Side-chain replacements in a nanobody designed against CIC11C00000002509

The target is CIC11C00000002509, a protein of [Candida] intermedia, or possibly one domain of it.

Target sequence: MDAASVRVNSTTLREFAGRIVRVVGKVESFDGASELARLNAGGPVDVLVPPGSHLEEGKIYEIIGKASVSDFKINAYSMLEVSDNTNLDVANKLATYVQKVPELFYST

The site combines strand residues, including L48, K66, N75 and Y77, with loops, notably the one carrying P50 and P51. The binder is a 118-residue nanobody, numbered sequentially rather than by an antibody scheme.

Starting binder: QVQLQESGGGLVQAGGSLRLSCAASGTSDTFMYMGWYRQAPGKERELVAGIYRDGNPFYADSVKSRFTISRDNAKNTVYLQMNSLKPEDTAVYYCAARSFEEPYYLYWGQGTQVTVSS

Predicted complex (target, then binder):
């Protein structure tokens, strides 16, 4: 069972810096020199991956990791390829709505 | 000072088995992932297997089903069980670990030789 994680996308990520976050996105590029995968999750999100690992461009992943307080890179501790039929629009809207209507998603 | 120390390498005949261990010391950090990499003479270092903090492993295709990675978080140690060894597996095997805390340092061990004779 994962530690408590907050669902985010590119536009909400910075408000959860330092936290364990969960993001669903499509891989747009991979830079082996910096060990970063760039995902599209309502905008760009950068994920630190283990050296030599390779995320397939165009595939959709669910990432759980710790968001950097300084540059918001996600240090991943779980990466799961999900179906190509995954509805990214719904995932991004859920992440956005958590921020815009906190009363519906958080309680005292 | 963080140090990763590999052990368990050696000479083995094809079809045999070896178990590598890598213990981390000098830190209270619990790593986001630990893994094994190898480098054969004249080749680039390549991923062999890794394991995330939540226990989920990942493997290079060339070793899938033959190698098993595991970790003991209480001992800050990662293991690689290598079965059905082939001469192509001959390499120096390096342990690597990525820190949990920022700035997310990547640490490397000094390596252990694995030699598989035909």
């Amino acid at each position: 069972m994962d530690a408590a994680s907050v669902r985010v996308n590119s536009t909400t990520l910075r408000e959860f810096a330092g936290r364990i976050v969960r993001v669903v996105g499509k891989v747009e590029s991979f830079d082996g020199a910096s060990e970063l995968a760039r995902l599209n999750a309502g905008g760009p999100v950068d994920v630190l991956v283990p050296p030599g690992s390779h995320l397939e461009e165009g595939k959709i992943y669910e990432i759980i990791g710790k968001a950097s307080v300084s540059d918001f890179k996600i240090n991943a501790y779980s990466m799961l390829e999900v179906s190509d039929n995954t509805n990214l629009d719904v995932a991004n809207k859920l992440a956005t709505y958590v921020q815009k209507v906190p009363e519906l998603f958080y309680s005292t | 000072q963080v140090q990763l120390q590999e052990s368990g390498g050696g000479l083995v005949q094809a079809g045999g088995s070896l178990r590598l261990s890598c213990a981390a010391s000098g830190t209270s950090d619990t790593f986001m992932y630990m893994g094994w990499y190898r480098q054969a003479p004249g080749k680039e270092r390549e991923l062999v297997a890794g394991i995330y903090r939540d226990g989920n492993p990942f493997y290079a295709d060339s070793v899938k089903s033959r190698f098993t990675i595991s970790r003991d978080n209480a001992k800050n140690t990662v293991y690689l069980q290598m079965n059905s060894l082939k001469p192509e597996d001959t390499a120096v095997y390096y342990c690597a670990a990525r820190s949990f805390e920022e700035p997310y340092y990547l640490y490397w061990g000094q390596g252990t030789q694995v030699t598989v004779s035909s």

All structures and changes in binding are predictions, not measurements. Each round modifies the template, the best design so far.

In round 1, M32→S/Y33→W makes the predicted interaction weaker than the template's. In CDR1, serine trades methionine's packing against target K66, N75 and Y77 for a hydrogen bond to N75. Tryptophan still covers target P50 and P51 but loses tyrosine's hydrogen bond to the V49 backbone. The binder shifts, and its framework Y37 leaves target P51.

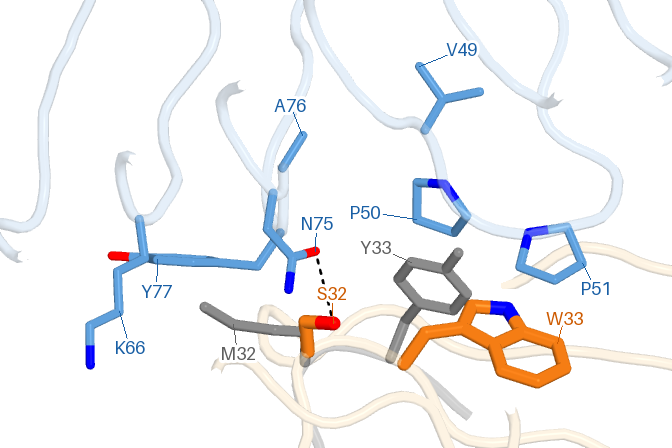
Binder Y33→W and M32→S near target V49, P50, P51 and N75, with old side chains gray, new ones orange and target residues blue. Here and below, any dashes link polar atoms that lie close in one sampled model; the description keeps to bonds found in a majority of the models.

In round 2, the binder with Y33→L/Y104→D is predicted to underperform the template by far, with no reliable pose. Both tyrosines combined packing with hydrogen bonds to the target backbone: Y33 at V49 to P51, and Y104, in CDR3, among L48, K66, S68 and N75. Neither substitute can plausibly do both jobs.

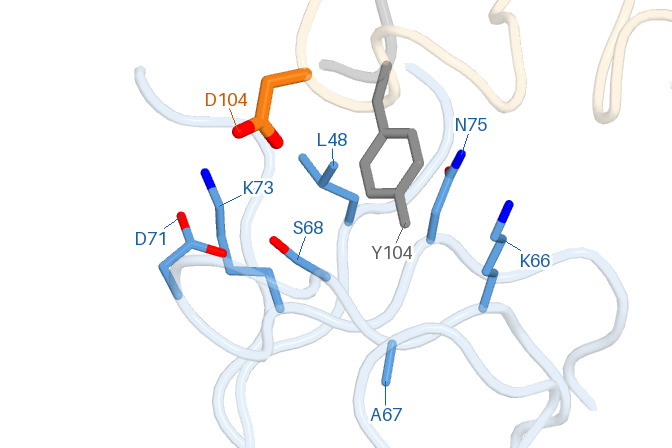
Binder Y104→D, overlaid on the template's pose, near target L48, K66, S68 and N75.

In round 3, the Y52→M/F100→L variant is a stronger predicted binder and becomes the template. Methionine in CDR2 retains tyrosine's packing against target P50, A76, Y77 and M79, while leucine in CDR3 gives up phenylalanine's packing on target I20 and K66, only grazing K66 and N75. Binder Y33 loses its hydrogen bond, but R53 reaches target Y77 and D54 pairs backbones with it. The smaller side chains may let CDR2 settle against this strand, though neither is tested alone.

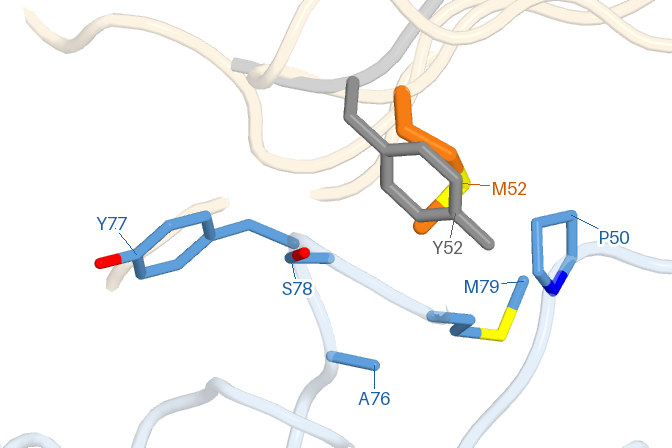
Binder Y52→M among target P50, A76, Y77 and M79.

In round 4, the binder bearing M32→S/F58→N is expected to hold the target about as well as the template, which stays. Serine hydrogen-bonds to target N75 and still touches Y77. Asparagine in CDR2 loses phenylalanine's packing on target P50 and S53. Binder Y37 leaves P51, while binder R53 gains a salt bridge to target D2, so gains and losses may cancel.

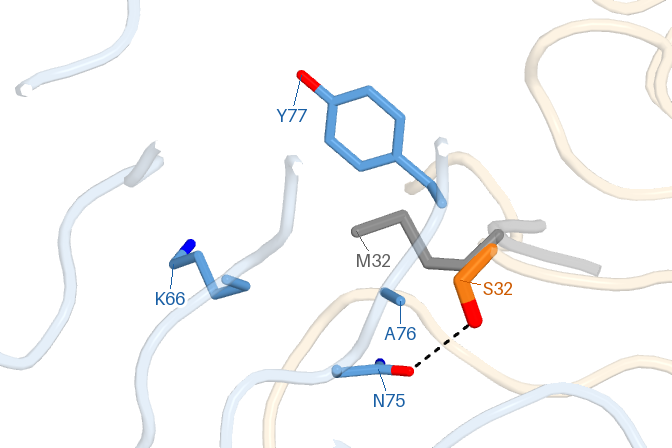
Binder M32→S near target K66, N75 and Y77.

In round 5, Y33→W/P103→Q is a predicted loss for binding. Tryptophan extends the contact from target P50 to P51. Glutamine in CDR3 merely brushes target L48, S68, D71 and K73, where proline had no stable contact. As in round 1, the binder shifts and its Y37 leaves P51, suggesting that the larger ring competes for that proline.

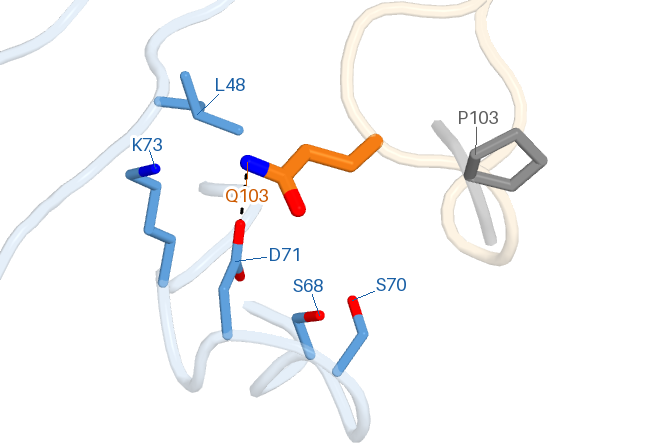
Binder P103→Q near target L48, S68, D71 and K73.

In round 6, M52→Y/D54→G/S99→D brings a large loss of predicted affinity against the template, and no dependable pose emerges. The replacements enlarge the side chain facing target P50 and M79, remove the aspartate that bonded to target S78, and add a charge where the CDR3 backbone bonded to target N75. Their effects cannot be separated.

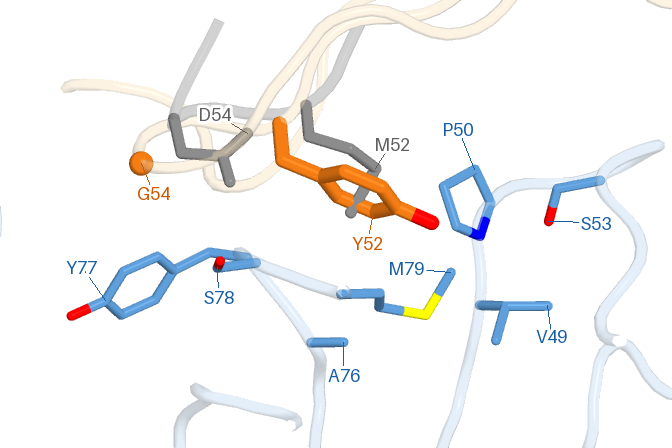
Binder M52→Y and D54→G near target P50, Y77, S78 and M79.

In round 7, R53→T/R98→F makes the modelled interaction far weaker, leaving the binder's placement uncertain. In the template, R53 rests on target Y77 and CDR3 residue R98 forms a salt bridge with target E35. Threonine has less reach, and phenylalanine cannot pair with a carboxylate.

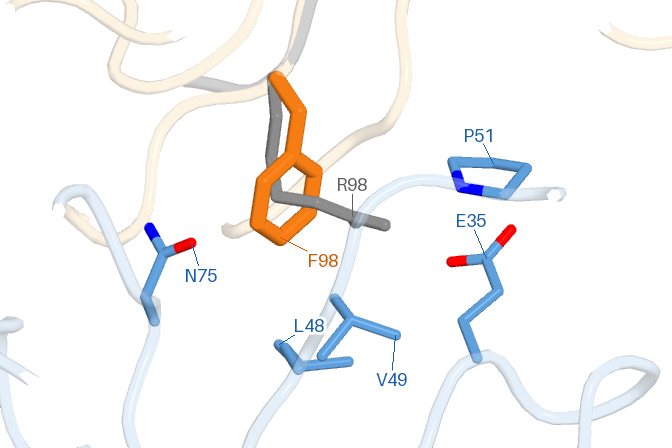
Binder R98→F, overlaid on the template's pose, near target E35, L48 and V49.

In round 8, the binder with M52→Y/Y104→D falls far below the template in predicted binding, again without a credible pose. Tyrosine at 52 was accommodated in the starting design, so suspicion falls more on aspartate at 104. It removes a ring from target L48, S68 and N75 and may bring negative charge near target D71.

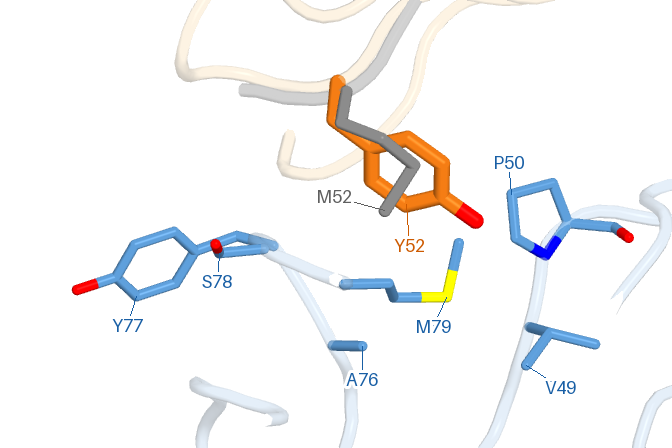
Binder M52→Y, overlaid on the template's pose, near target P50, Y77 and M79.

In round 9, the D54→P/F58→L/R98→H variant is a far weaker predicted binder, with no trustworthy pose. Proline lacks an amide hydrogen and could disturb the backbone pairing with target Y77, while leucine removes the ring from target P50. Histidine, short and mostly neutral, is an unlikely substitute in the salt bridge to target E35.

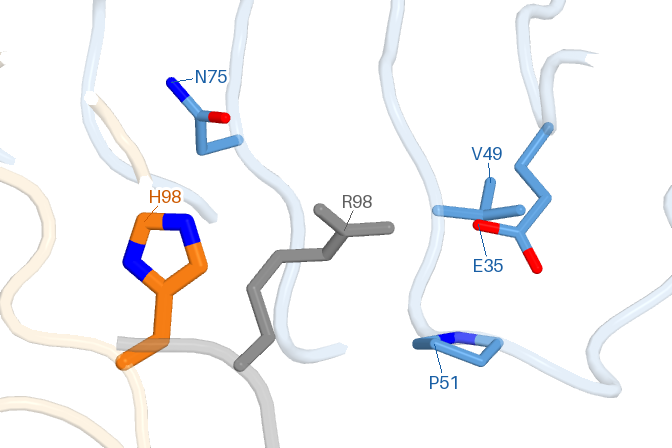
Binder R98→H near target E35, V49 and P51.

In round 10, the binder bearing M32→S/R53→L/P103→Q is predicted to hold the target better than the template and replaces it. Serine again hydrogen-bonds to target N75. Leucine keeps arginine's contact with target Y77, adds a backbone hydrogen bond to it and reaches target M1, a nonpolar setting that should suit it. Glutamine, unlike proline, packs against target L48 and N75. CDR3 rearranges: L100 settles on target K66 and Y77, Y104 bonds to target D71, and E102 leaves target S68. Only R53→L is previously untried, but the gain belongs to the combination.

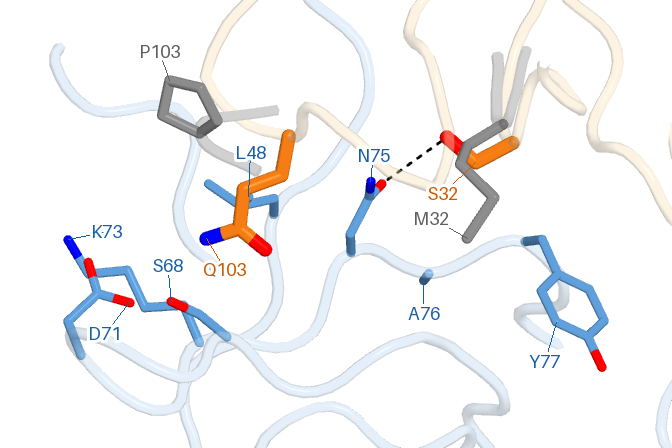
Binder M32→S and P103→Q near target L48, N75 and Y77.

In round 11, D54→G/E101→D counts as a loss for predicted binding. Glycine keeps the backbone pairing with target Y77 but loses aspartate's hydrogen bond and packing at S78, and binder L53 loses its own bond to Y77. In CDR3, the shorter acid preserves the salt bridge to target K66 without glutamate's packing. A looser hold on the strand is a plausible cause.

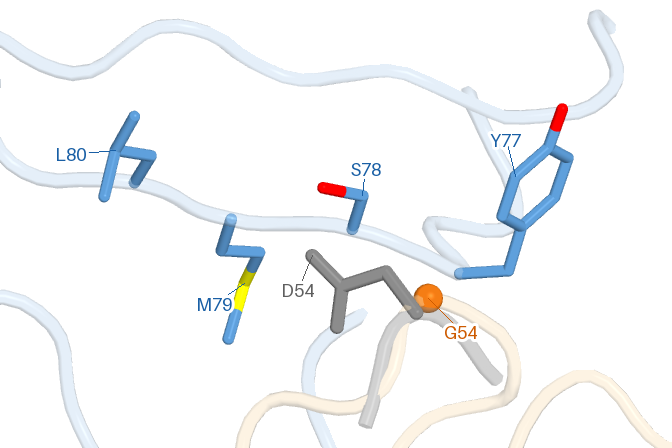
Binder D54→G beside target Y77, S78 and M79.

In round 12, the binder carrying F58→N/E101→D/Y104→G shows essentially no change in predicted affinity, and the template stays. Asparagine loses the contacts with target P50 and S53, aspartate exchanges the salt bridge to target K66 for a backbone bond to N75, and glycine gives up the bond to target D71. Binder E102 returns to target S68, but the contacts do not fully explain this tolerance. The ring at 104 appears dispensable in this combination.

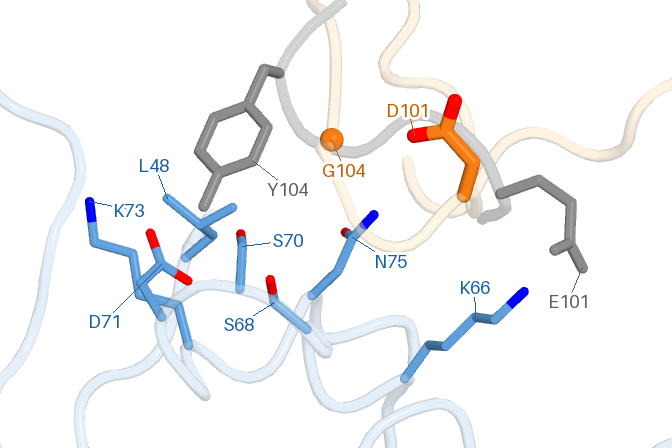
Binder Y104→G and E101→D near target K66, S68, D71 and N75.

In round 13, F58→N/S99→D weakens the predicted interaction relative to the template. Asparagine trades packing on target P50 and S53 for a hydrogen bond to the P51 backbone, while framework Y37 and L47 leave target P51 and G52. Aspartate keeps serine's backbone bond to target N75. Poorer coverage of the proline loop may contribute, although similar losses were tolerated in round 4.

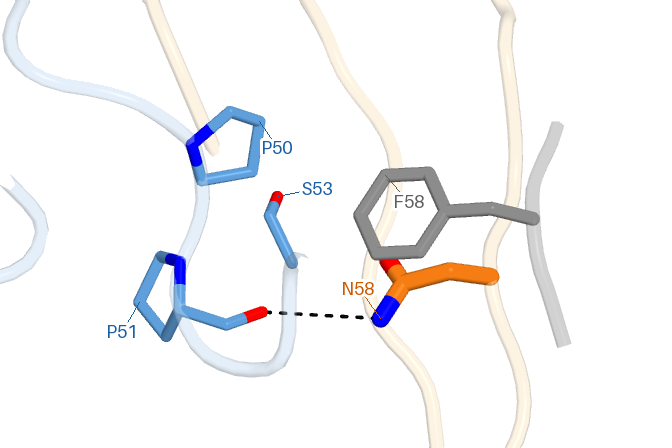
Binder F58→N near target P50, P51 and S53.

In round 14, the binder with T30→K/L100→R is expected to underperform the template by a wide margin. Position 30 in CDR1 has no stable target contact before or after. Arginine keeps leucine's contact with target Y77 but loses the packing on K66 and the backbone bond to N75. Repulsion from target K66 is a reasonable inference, though the replacement is not isolated.

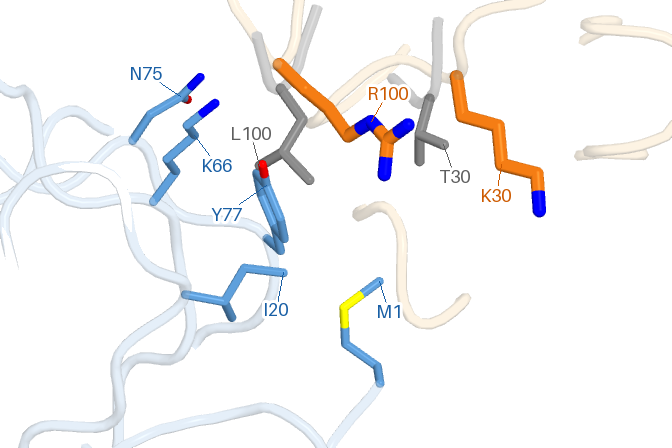
Binder L100→R and T30→K, with target K66, N75 and Y77.

In round 15, the Y33→W/S99→D/E101→D variant is about equal to the template in predicted binding and is not kept. Tryptophan adds target P51 to its contact with P50, and binder Y37 again leaves P51, so that loss is not always costly. Aspartate at 99 retains the backbone bond to target N75, and aspartate at 101 retains both packing and salt bridge with target K66.

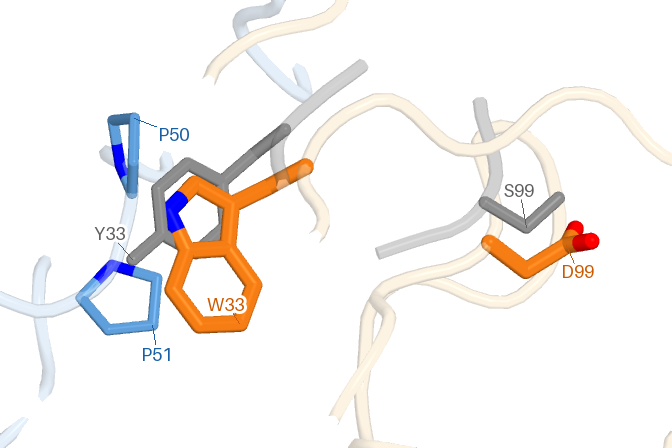
Binder Y33→W and S99→D, with target P50 and P51.

In round 16, the binder bearing L100→E/Q103→K/L106→R is predicted to hold the target far worse than the template and finds no convincing pose. All three CDR3 positions were packed against the target: L100 on K66 and Y77, Q103 on L48 and N75, and L106 on P51. Burying charges at these contacts is probably unfavorable.

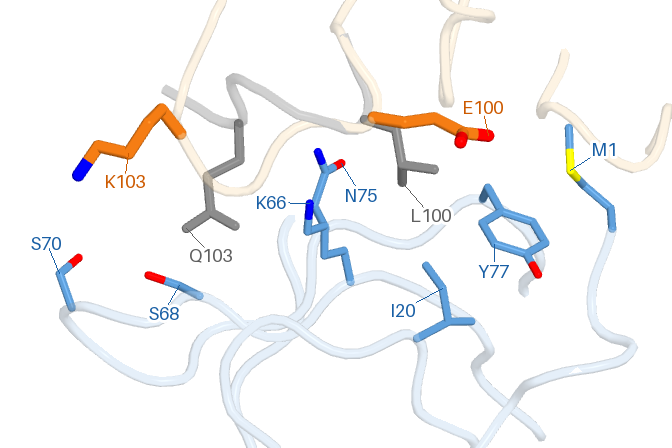
Binder L100→E and Q103→K, overlaid on the template's pose, near target K66, N75 and Y77.

The best design is the round 10 template, carrying M32→S/Y52→M/R53→L/F100→L/P103→Q. Its predicted binding is far better than that of the starting design, with moderate confidence in the interface.

Final binder: QVQLQESGGGLVQAGGSLRLSCAASGTSDTFSYMGWYRQAPGKERELVAGIMLDGNPFYADSVKSRFTISRDNAKNTVYLQMNSLKPEDTAVYYCAARSLEEQYYLYWGQGTQVTVSS

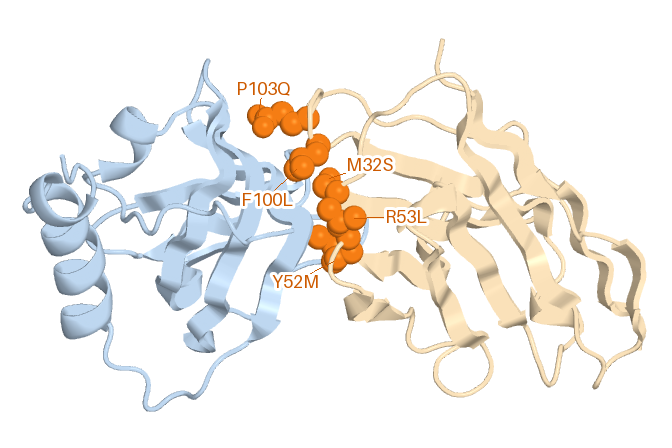
The final complex, with the target pale blue, the binder pale orange and side chains that differ from the start as orange spheres.

On this target, the predictions favor a binder that grips the strand from N75 to M79 and covers the proline loop. The strand takes aliphatic side chains at binder positions 52, 53 and 100, a small hydrogen-bonding residue at 32, glutamine at 103, and aspartate at 54 to reach target S78, with backbone bonds to target N75 and Y77. Binder Y33, Y37, L47, F58 and L106 cover the loop. An acid at 101 complements target K66, and arginine is best retained at 98, although it finally bonds to the target V49 backbone instead of E35.

The predictions disfavor charge at binder position 100, aspartate at 104, and replacing R98 or D54. Tryptophan at 33, asparagine at 58 and aspartate at 99 appear only in variants that at best match the template. Because every round combines replacements, these preferences remain inferences.